Target: purine-binding chemotaxis protein CheW from Sporolactobacillaceae, possibly one domain of it; its residues carry no prefix below: MNNSEVKVIVFHLNNETYGVPIKQVISIERMQHITRVPHISDVVKGVMNLRGAIIPVIDMQKRFKMGEGKEIGETRIIIVESDDITVGLMVDKANVVAEIQSEAIGETPEIVGGLEAEYIIGIAKWQNDDLLILLNLQRVLTNEELEIVKQIEV

Starting binder: an antibody Fv, with VH residues marked H:, VL residues marked L:, and each chain numbered sequentially: VH: QVQLQESGPGLVKPSETLSLTCTVSGGSMRSSGWSWVRQPPGKGLEWIGYIFSSGSASYNPSLKSRLTISVDMSKSQFSLTLSSATAADTAVYYCARGPGLGQIREDYYWGQGTLVTVSS VL: DIVMTQSPLSLPVTPGEPASISCRSSQSLVADNGFNFLAWYLQKPGQSPQLLIYLASLRASGVPDRFSGSGSGTDFTLKISRVEAEDVGVYYCMQGVELPLTFGQGTRLEIK

Backbone model:
């Protein structure tokens, strides 16, 4: 058993708390202009220009079938790297880093099987009674969505 | 593991162009900013500028008029040129991955540094 | 430009004793996303700088837990709970909230 800790960026979707390993995160940006791209996946909101790079942006509320994300003052775009592609994740709020001991990460329940469960690393208790759902962002997009995102990246 | 190596002339004559190249191995250049930092002998660190694989570069305003940073993705290299060199440009020059605006990740990698002396 | 001011500039320490280095910025280092973009580097004699602390308080991988960072806004502190001989070198703080990126003057830690 490794006694190392996992550093995670904490973000929110509809008052649910999620974590993503900080090693997958390049930056956290405030909401900015998103240029719509026609005939793209339902969950891809569009593209943004980040320091000269064109980055596809995913609406995470829509990806998790929670509704449609809102562009408010707390809205953030988490820039992540996965398999040589860079993508932005639009979330409700992202302003905390948590250090979670490996031993505090519980197993994913068997009943969350299926495609959605494939992107969950585990569940940890955080800040008293709050549950933190740890995500593997390499698995958040389907293979089809990854191919679409790769075509956008220039 | 990412490794960075500076190369270029160690001696530059005044008024000539200082040129350095950084070769990146053991990783992709796509997702990070690639920086130049210098340190005059016995003094502190000064950020020169950085560049992304897109070619988007940012420069320290104190050097901007003489400075060009470029990237060659096919060679996994990025480069620095500083025109009209003076003795004030004598320093150890480091290339690095990591030091950047709003950087979240801890993946900071530095080259070993190369001394460039500007002297007649 | 954000000016980063370190104190002390020279820090002689007896092995096994604690050490503390202050870094003050001329402007807040809290970005719009709520993070403090303040890093601490150690440059050991003859070596390149190495990252110790990022986001004001997070230790980089492989950094011993005797190093800790704290502070917010404009005032930041690096602490070493028990100084060891391998900790000798120059410590720099750096801000990452706006360009140009700027470093403090450095604090030289020495064993007395």
């Amino acid at each position: 058993m490794n006694n190392s800790e996992v550093k995670v960026i904490v973000f929110h979707l509809n008052n649910e708390t999620y974590g993503v390993p900080i090693k997958q995160v390049i930056s956290i940006e405030r909401m900015q202009h998103i240029t719509r791209v026609p005939h793209i996946s339902d969950v891809v909101k569009g593209v943004m220009n980040l320091r000269g790079a064109i980055i596809p942006v995913i609406d995470m509320q829509k990806r998790f079938k929670m509704g449609e994300g809102k562009e408010i003052g707390e809205t953030r775009i988490i820039i992540v790297e996965s398999d040589d592609i860079t993508v932005g994740l639009m979330v409700d709020k992202a302003n905390v880093v948590a250090e979670i001991q490996s031993e505090a990460i519980g197993e994913t329940p068997e009943i969350v099987g299926g495609l959605e469960a494939e992107y969950i690393i585990g569940i940890a208790k955080w800040q008293n009674d709050d549950l933190l759902i740890l995500l593997n962002l390499q698995r958040v997009l389907t293979n089809e969505e990854l191919e679409i995102v790769k075509q956008i990246e220039v | 593991q990412v490794q960075l190596q500076e190369s270029g002339p160690g001696l530059v004559k005044p008024s000539e162009t200082l040129s350095l190249t950084c070769t990146v191995s053991g990783g992709s250049m796509r997702s990070s900013g690639w920086s130049w930092v210098r340190q005059p002998p016995g003094k502190g660190l000064e950020w020169i500028g950085y560049i992304f694989s897109s070619g988007s570069a940012s420069y320290n305003p104190s050097l901007k008029s003489r400075l060009t940073i470029s990237v060659d993705m096919s060679k996994s290299q990025f480069s620095l040129t500083l025109s009209s060199a003076t003795a004030a440009d004598t320093a150890v020059y480091y290339c690095a991955r990591g030091p950047g605006l709003g950087q979240i990740r801890e993946d900071y990698y530095w080259g070993q540094g190369t001394l460039v002396t500007v002297s007649s | 430009d954000i000016v980063m001011t370190q104190s002390p500039l020279s820090l002689p320490v007896t092995p096994g004793e604690p050490a503390s280095i202050s870094c003050r910025s001329s402007q807040s280092l809290v970005a719009d996303n709520g993070f403090n973009f303040l890093a601490w580097y150690l440059q050991k004699p003859g070596q390149s700088p190495q990252l110790l602390i990022y986001l004001a308080s997070l230790r980089a991988s492989g950094v011993p837990d005797r190093f800790s960072g704290s502070g917010s806004g404009t005032d930041f502190t690096l602490k070493i709970s028990r100084v060891e001989a391998e900790d000798v070198g120059v410590y720099y703080c750096m801000q990452g909230v706006e360009l140009p990126l700027t470093f403090g003057q450095g604090t030289r830690l020495e064993i007395k």

All structures and binding effects described here were computed, the effects judged from a model's view of the interface; nothing was measured.

## Round 1: H:Phe52 and H:Ser56

With the starting design as the baseline, H:Phe52Leu / H:Ser56Lys was predicted to lower affinity for the target sharply, so the working design stayed unchanged. Both residues sit in CDR-H2 over Arg51. Phe52 had packed against that arginine, and Ser56 had hydrogen-bonded to its backbone. Neither new side chain could be placed reliably. A plausible reason is charge: Lys56 brought a second positive group towards Arg51, while Leu52 gave up an aromatic surface.

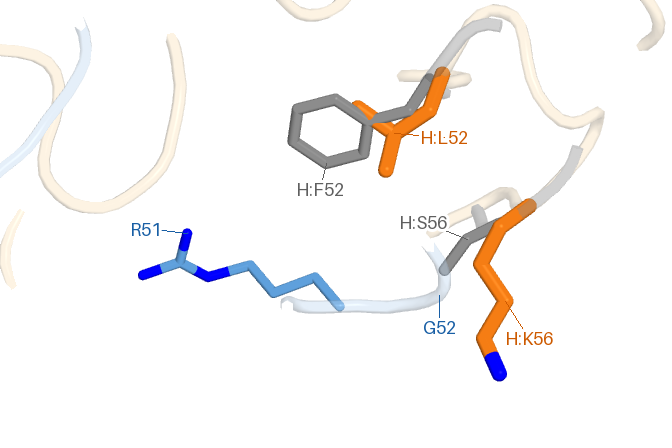
Close-up of H:Phe52Leu / H:Ser56Lys near target Arg51 and Gly52, with old side chains gray, new ones orange and target residues blue. Dashes in these pictures mark polar contacts in a single prediction; the discussion ignores those that don't recur across predictions.

## Round 2: L:Asp32 and L:Tyr54

Computed for L:Asp32Glu / L:Tyr54Trp: much weaker binding to the target. The working design was kept. Asp32, in CDR-L1, had formed a salt bridge with Arg30 and a hydrogen bond from its own backbone to Arg76. Tyr54, a framework residue, had made only light contact with Lys7 and Ile22. The model gave no dependable position for either replacement. Glutamate keeps the negative charge, so charge alone does not explain the drop, and the pair cannot be separated.

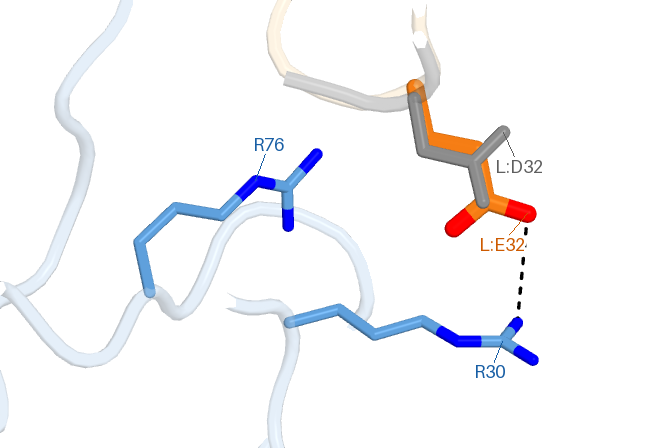
Close-up of L:Asp32Glu near target Arg30 and Arg76.

## Round 3: H:Ile104 and L:Leu55

H:Ile104Met / L:Leu55Phe was worth a look because it was predicted to impair binding to the target severely. Neither replacement entered the working design. Ile104, in CDR-H3, had packed among Ile22, Val25, Ile26 and Ser27. Leu55, in CDR-L2, had lightly touched Ile22 and Val97. Both new side chains were left without a trustworthy placement, so the contacts do not show which one caused the trouble.

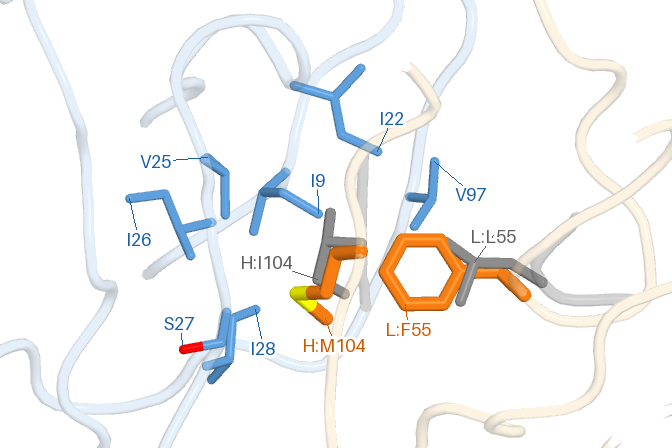
Close-up of H:Ile104Met / L:Leu55Phe near target Ile9, Ile22, Val25, Ile26, Ser27, Ile28 and Val97.

## Round 4: H:Phe52 and H:Ile104

With the working design as the baseline, H:Phe52Tyr / H:Ile104Met was predicted to raise affinity for the target, and both replacements were carried forward. Tyr52 kept the packing on Arg51 and added a hydrogen bond to it. Met104 packed on Val25, Ile26, Ser27 and Ile28, with a backbone-to-backbone hydrogen bond to Ile26. The gain came despite the loss of a salt bridge between H:Glu106 and Lys7. Tyrosine's added polarity probably suited Arg51, though the two replacements were not tested apart.

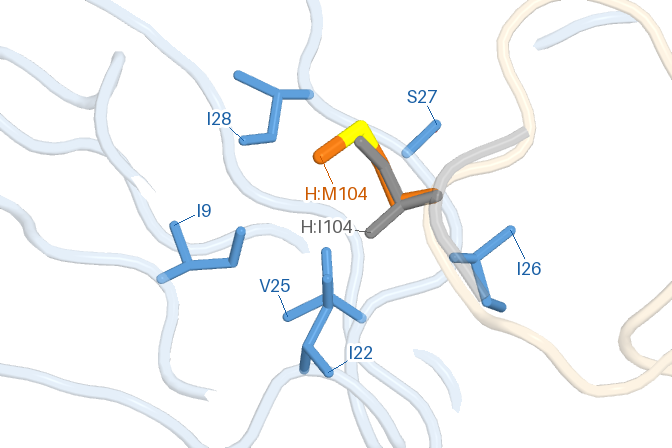
Close-up of H:Ile104Met near target Ile9, Ile22, Val25, Ile26, Ser27 and Ile28.

## Round 5: H:Met104 and L:Phe35

Computed for H:Met104Val / L:Phe35Ile: much weaker binding to the target. The working design stayed as it was. Val104 kept the backbone hydrogen bond to Ile26 but no longer packed on that residue, reaching Ile22 instead. In CDR-L1, Phe35 had packed on Ile28, Asn95, Val96 and Val97; Ile35 held only Asn95 and Val97. Both new side chains are smaller, and the likely cost was lost apolar contact, shared in unknown proportion.

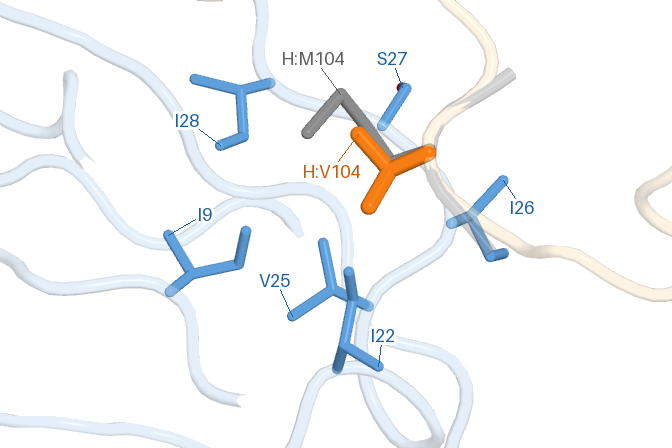
Close-up of H:Met104Val near target Ile9, Ile22, Val25, Ile26, Ser27 and Ile28.

## Round 6: L:Asp32 and L:Leu58

L:Asp32Ile / L:Leu58Ala was worth a look because it was predicted to impair binding to the target severely. Neither replacement was adopted. Asp32 had held its salt bridge with Arg30, and Leu58, in CDR-L2, had packed on Lys7, Val97 and Glu99. The new side chains had no reliable modelled position. Isoleucine cannot pair with Arg30's charge and alanine offers little surface, so either change could have contributed.

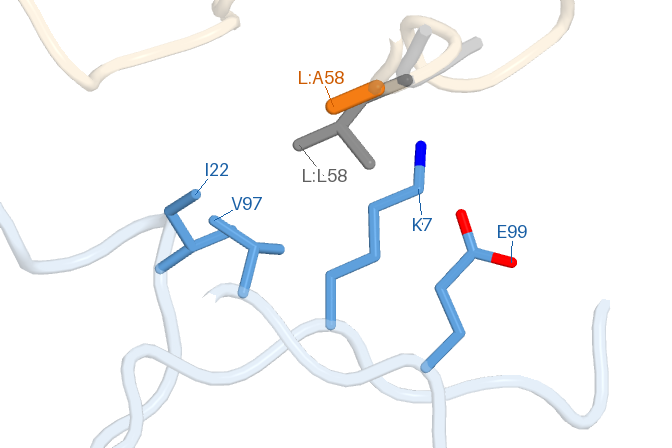
Close-up of L:Leu58Ala near target Lys7, Ile22, Val97 and Glu99.

## Round 7: H:Ser54 and H:Met104

With the working design as the baseline, H:Ser54Gln / H:Met104Ile was predicted to lower affinity for the target, and it was not carried forward. In CDR-H2, Ser54 had hydrogen-bonded to the backbone of Arg51 and packed on Gly52; Gln54 only grazed Ala53. H:Tyr52 also lost its hydrogen bond to Arg51. Ile104 kept every contact of Met104 and added Ile22. The loss therefore seems more likely to lie around Arg51, but the pairing leaves this open.

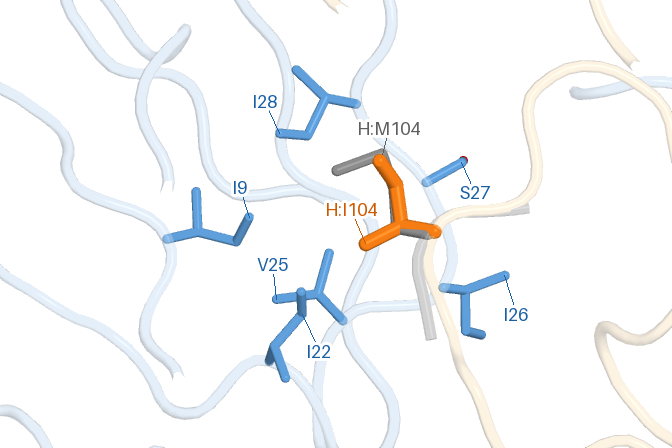
Close-up of H:Met104Ile near target Ile9, Ile22, Val25, Ile26, Ser27 and Ile28.

## Round 8: H:Ser28 and H:Arg30

Computed for H:Ser28Tyr / H:Arg30Phe: roughly unaltered binding to the target. The working design was retained. In CDR-H1, Arg30 had formed a salt bridge with Glu153, which Phe30 exchanged for packing on Asp84. Tyr28 packed on Asp83 and Asp84 and hydrogen-bonded to the backbone of Asp84, where Ser28 had made only slight contact. New contacts may have offset the lost charge pair.

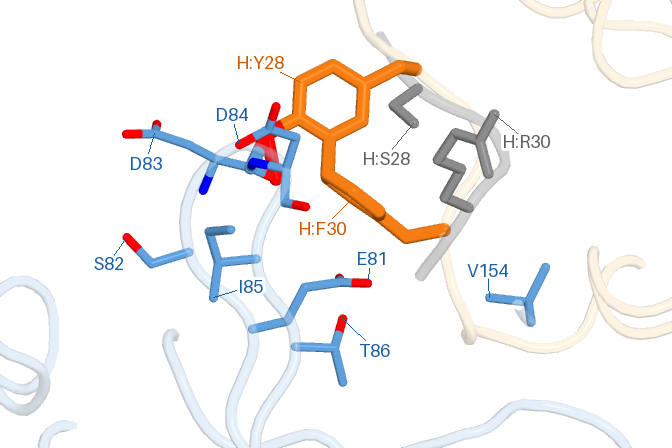
Close-up of H:Ser28Tyr / H:Arg30Phe near target Glu81, Ser82, Asp83, Asp84, Ile85, Thr86 and Val154.

## Round 9: H:Met104 and L:Asp32

H:Met104Trp / L:Asp32Glu was worth a look because it was predicted to impair binding to the target severely. The working design did not change. Trp104 reached Ile9 and Ile22, hydrogen-bonded to the backbone of Val25 and kept the backbone bond to Ile26, though it stopped packing on Ile26. Glu32 preserved the salt bridge with Arg30. Elsewhere, H:Ser54 lost its hydrogen bond to the backbone of Arg51. These contacts do not account for so large a drop.

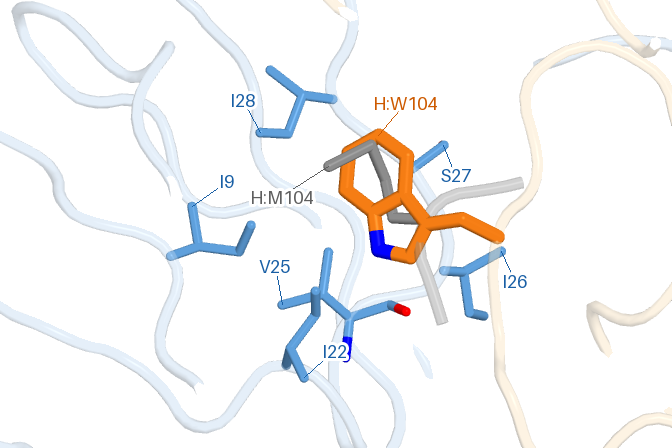
Close-up of H:Met104Trp near target Ile9, Ile22, Val25, Ile26, Ser27 and Ile28.

## Round 10: L:Asp32 and L:Leu58

With the working design as the baseline, L:Asp32Ile / L:Leu58Met was predicted to lower affinity for the target sharply, and neither replacement was kept. Met58 took the place of the leucine that packed on Lys7, Val97 and Glu99, while Ile32 again removed the charge facing Arg30. Neither side chain was confidently placed. Methionine is apolar and roughly leucine's size, so the lost salt bridge is a reasonable suspect, but not an isolated one.

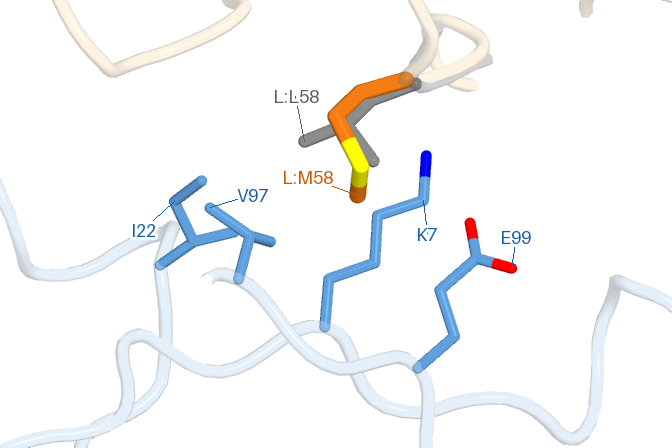
Close-up of L:Leu58Met near target Lys7, Ile22, Val97 and Glu99.

## Round 11: H:Tyr52 and L:Leu55

Computed for H:Tyr52Met / L:Leu55Tyr: much weaker binding to the target. The working design stood. Tyr52 had both packed on Arg51 and hydrogen-bonded to it; methionine's side chain lacks the hydroxyl and the aromatic ring. Leu55 had only brushed Ile22 and Val97, and tyrosine put a larger, polar-tipped group there. With no reliable pose for either, the blame cannot be divided.

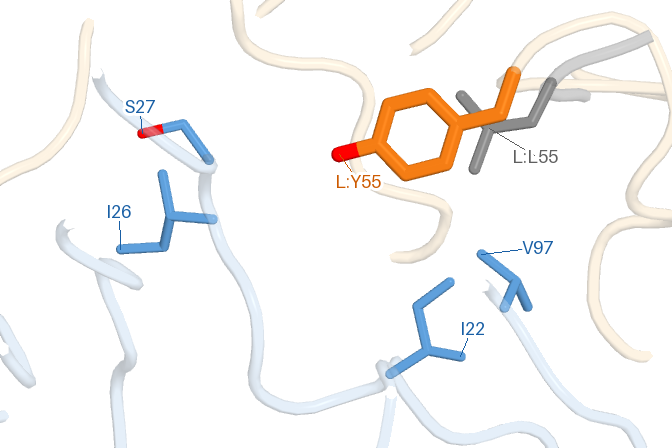
Close-up of L:Leu55Tyr near target Ile22, Ile26, Ser27 and Val97.

## Round 12: H:Ser31 and L:Arg59

H:Ser31Asp / L:Arg59Trp was worth a look because it was predicted to impair binding to the target severely. The working design was left alone. Ser31, in CDR-H1, had hydrogen-bonded to Glu81 and packed on it; Asp31 set a like negative charge close by. In CDR-L2, Trp59 retained the hydrogen bond that residue 59's backbone makes to Lys7. Charge repulsion at Glu81 is the clearest explanation, though Trp59 may also have contributed.

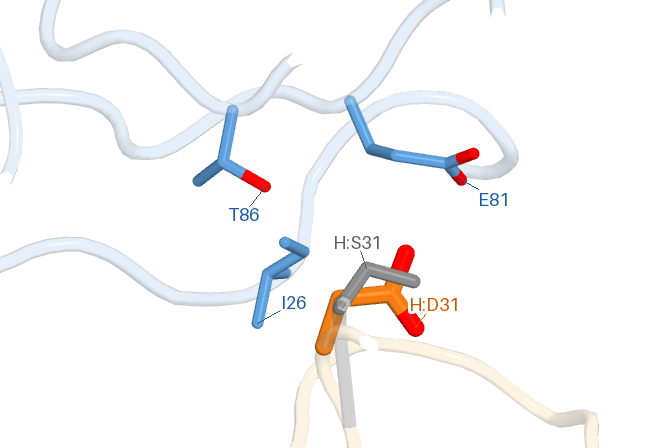
Close-up of H:Ser31Asp near target Ile26, Glu81 and Thr86.

## Round 13: H:Met104 and L:Phe35

With the working design as the baseline, H:Met104Ile / L:Phe35Val was predicted to lower affinity for the target sharply, and it was not adopted. Ile104 kept its predecessor's contacts and added Ile9 and Ile22. Val35, by contrast, held no steady contact where Phe35 had covered Ile28, Asn95, Val96 and Val97. L:Leu58 also stopped packing on Lys7. The smaller side chain at L:35 is the likelier cause, without being proven so.

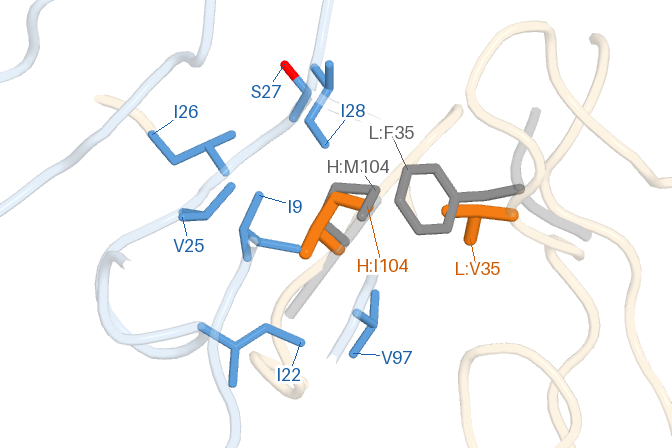
Close-up of H:Met104Ile / L:Phe35Val near target Ile9, Ile22, Val25, Ile26, Ser27, Ile28 and Val97.

## Round 14: H:Met104 and H:Arg105

Computed for H:Met104Tyr / H:Arg105Lys: weaker binding to the target. The working design was kept. Tyr104 reached Ile9 and Ile22 but lost both its packing on Ile26 and the backbone hydrogen bond there. Lys105, also in CDR-H3, preserved the salt bridge with Glu81 and the packing on Lys23. L:Asn33 lost its hydrogen bond to the backbone of Ile28. The broken hydrogen bonds may explain the decline, but the contacts do not assign it to one replacement.

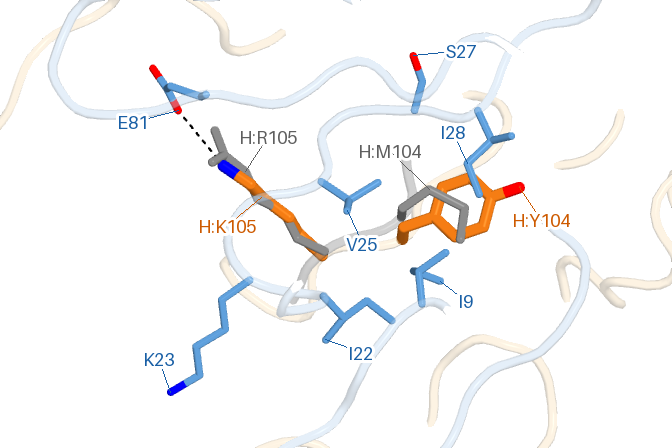
Close-up of H:Met104Tyr / H:Arg105Lys near target Ile9, Ile22, Lys23, Val25, Ser27, Ile28 and Glu81.

## Round 15: H:Gly33 and L:Asp32

H:Gly33Ala / L:Asp32Phe was worth a look because it was predicted to improve binding to the target. Both replacements joined the working design. Phe32 gave up the salt bridge with Arg30 and instead packed on Glu29, Arg30 and Arg76. An aromatic face can rest well against arginine side chains, which may have repaid the lost charge pair. In CDR-H1, residue 33 had no steady target contact before or after, so any contribution from Ala33 is unexplained.

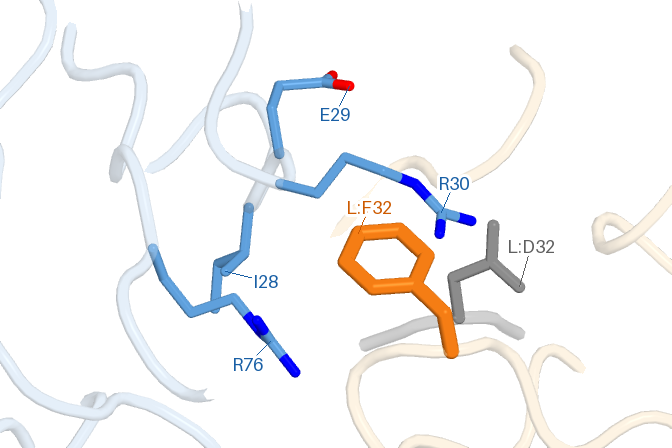
Close-up of L:Asp32Phe near target Ile28, Glu29, Arg30 and Arg76.

## Round 16: H:Ser54 and L:Phe32

With the working design as the baseline, H:Ser54Asn / L:Phe32Tyr was predicted to lower affinity for the target, and it was not carried forward. Tyr32 gained hydrogen bonds to Glu29 and to the backbone of Ile28, but no longer packed on Arg76. Asn54 lost the hydrogen bond to the backbone of Arg51 and only skimmed the nearby loop. That loss may have outweighed the new polar contacts, although the effects were not separated.

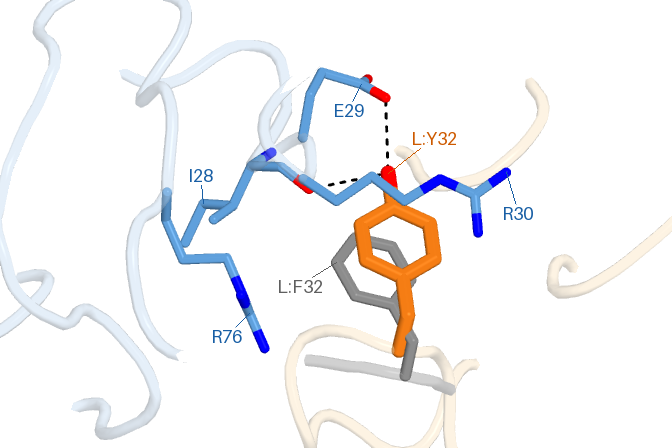
Close-up of L:Phe32Tyr near target Ile28, Glu29, Arg30 and Arg76.

## Round 17: H:Ser31 and H:Ser54

Computed for H:Ser31Leu / H:Ser54Ile: weaker binding to the target. The working design remained in place. Leu31 still packed on Ile26 and touched Thr86, but lost serine's hydrogen bonds to Glu81 and Thr86. Ile54 packed on Arg51 and Gly52 without the hydrogen bond to Arg51's backbone. Apolar side chains cannot replace those polar contacts, which probably explains at least part of the decline.

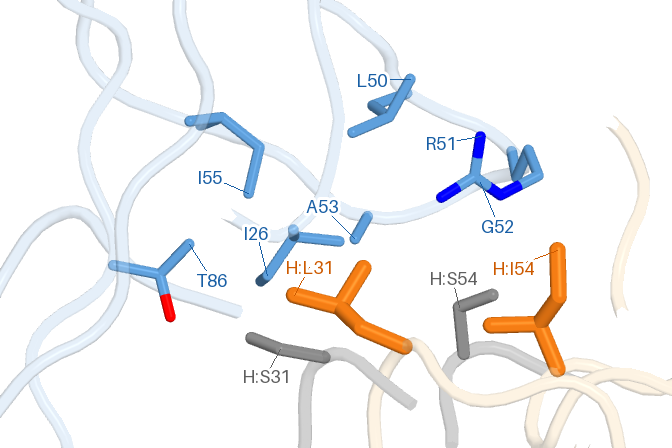
Close-up of H:Ser31Leu / H:Ser54Ile near target Ile26, Leu50, Arg51, Gly52, Ala53, Ile55 and Thr86.

## The resulting design

The best design was the one from round 15, carrying H:Gly33Ala, H:Phe52Tyr, H:Ile104Met and L:Asp32Phe. It was predicted to bind far better than the starting design, with a confidently modelled interface.

Final binder, VH and VL: VH: QVQLQESGPGLVKPSETLSLTCTVSGGSMRSSAWSWVRQPPGKGLEWIGYIYSSGSASYNPSLKSRLTISVDMSKSQFSLTLSSATAADTAVYYCARGPGLGQMREDYYWGQGTLVTVSS VL: DIVMTQSPLSLPVTPGEPASISCRSSQSLVAFNGFNFLAWYLQKPGQSPQLLIYLASLRASGVPDRFSGSGSGTDFTLKISRVEAEDVGVYYCMQGVELPLTFGQGTRLEIK

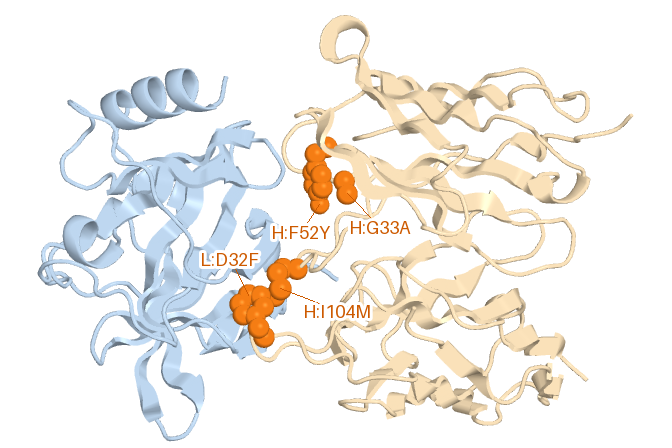
The whole final complex, with the target pale blue, the binder pale orange and the side chains that differ from the start shown as orange spheres.

## What this target wants from a binder

The predictions favor an apolar centre framed by specific polar contacts. At H:104, methionine against Val25, Ile26, Ser27 and Ile28 was the best choice found. Valine, isoleucine, tryptophan and tyrosine all appeared in weaker designs, but always with a second change, and extra contacts there did not bring a gain. L:Phe35 is best kept large and aromatic, since both smaller replacements accompanied large losses. L:Leu58 also merits keeping, though it was only tested alongside L:Asp32Ile.

Around Arg51, the predictions favor tyrosine at H:52 and a small hydroxyl side chain at H:54. Glutamine, asparagine and isoleucine at H:54 each lost serine's hydrogen bond in a weaker design. H:Ser31 suits Glu81 and Thr86; a negative charge there is best avoided. H:105 should stay positive to pair with Glu81, with arginine the safer choice.

At L:32, phenylalanine against Arg30 and Arg76 was favored over the original aspartate, with Gly33Ala's share unknown. Glutamate, isoleucine and tyrosine fared worse in their pairings. Bulkier aromatics at L:55 are a risk, while H:28 and H:30 appear more tolerant. Testing the paired replacements singly would settle most of these doubts.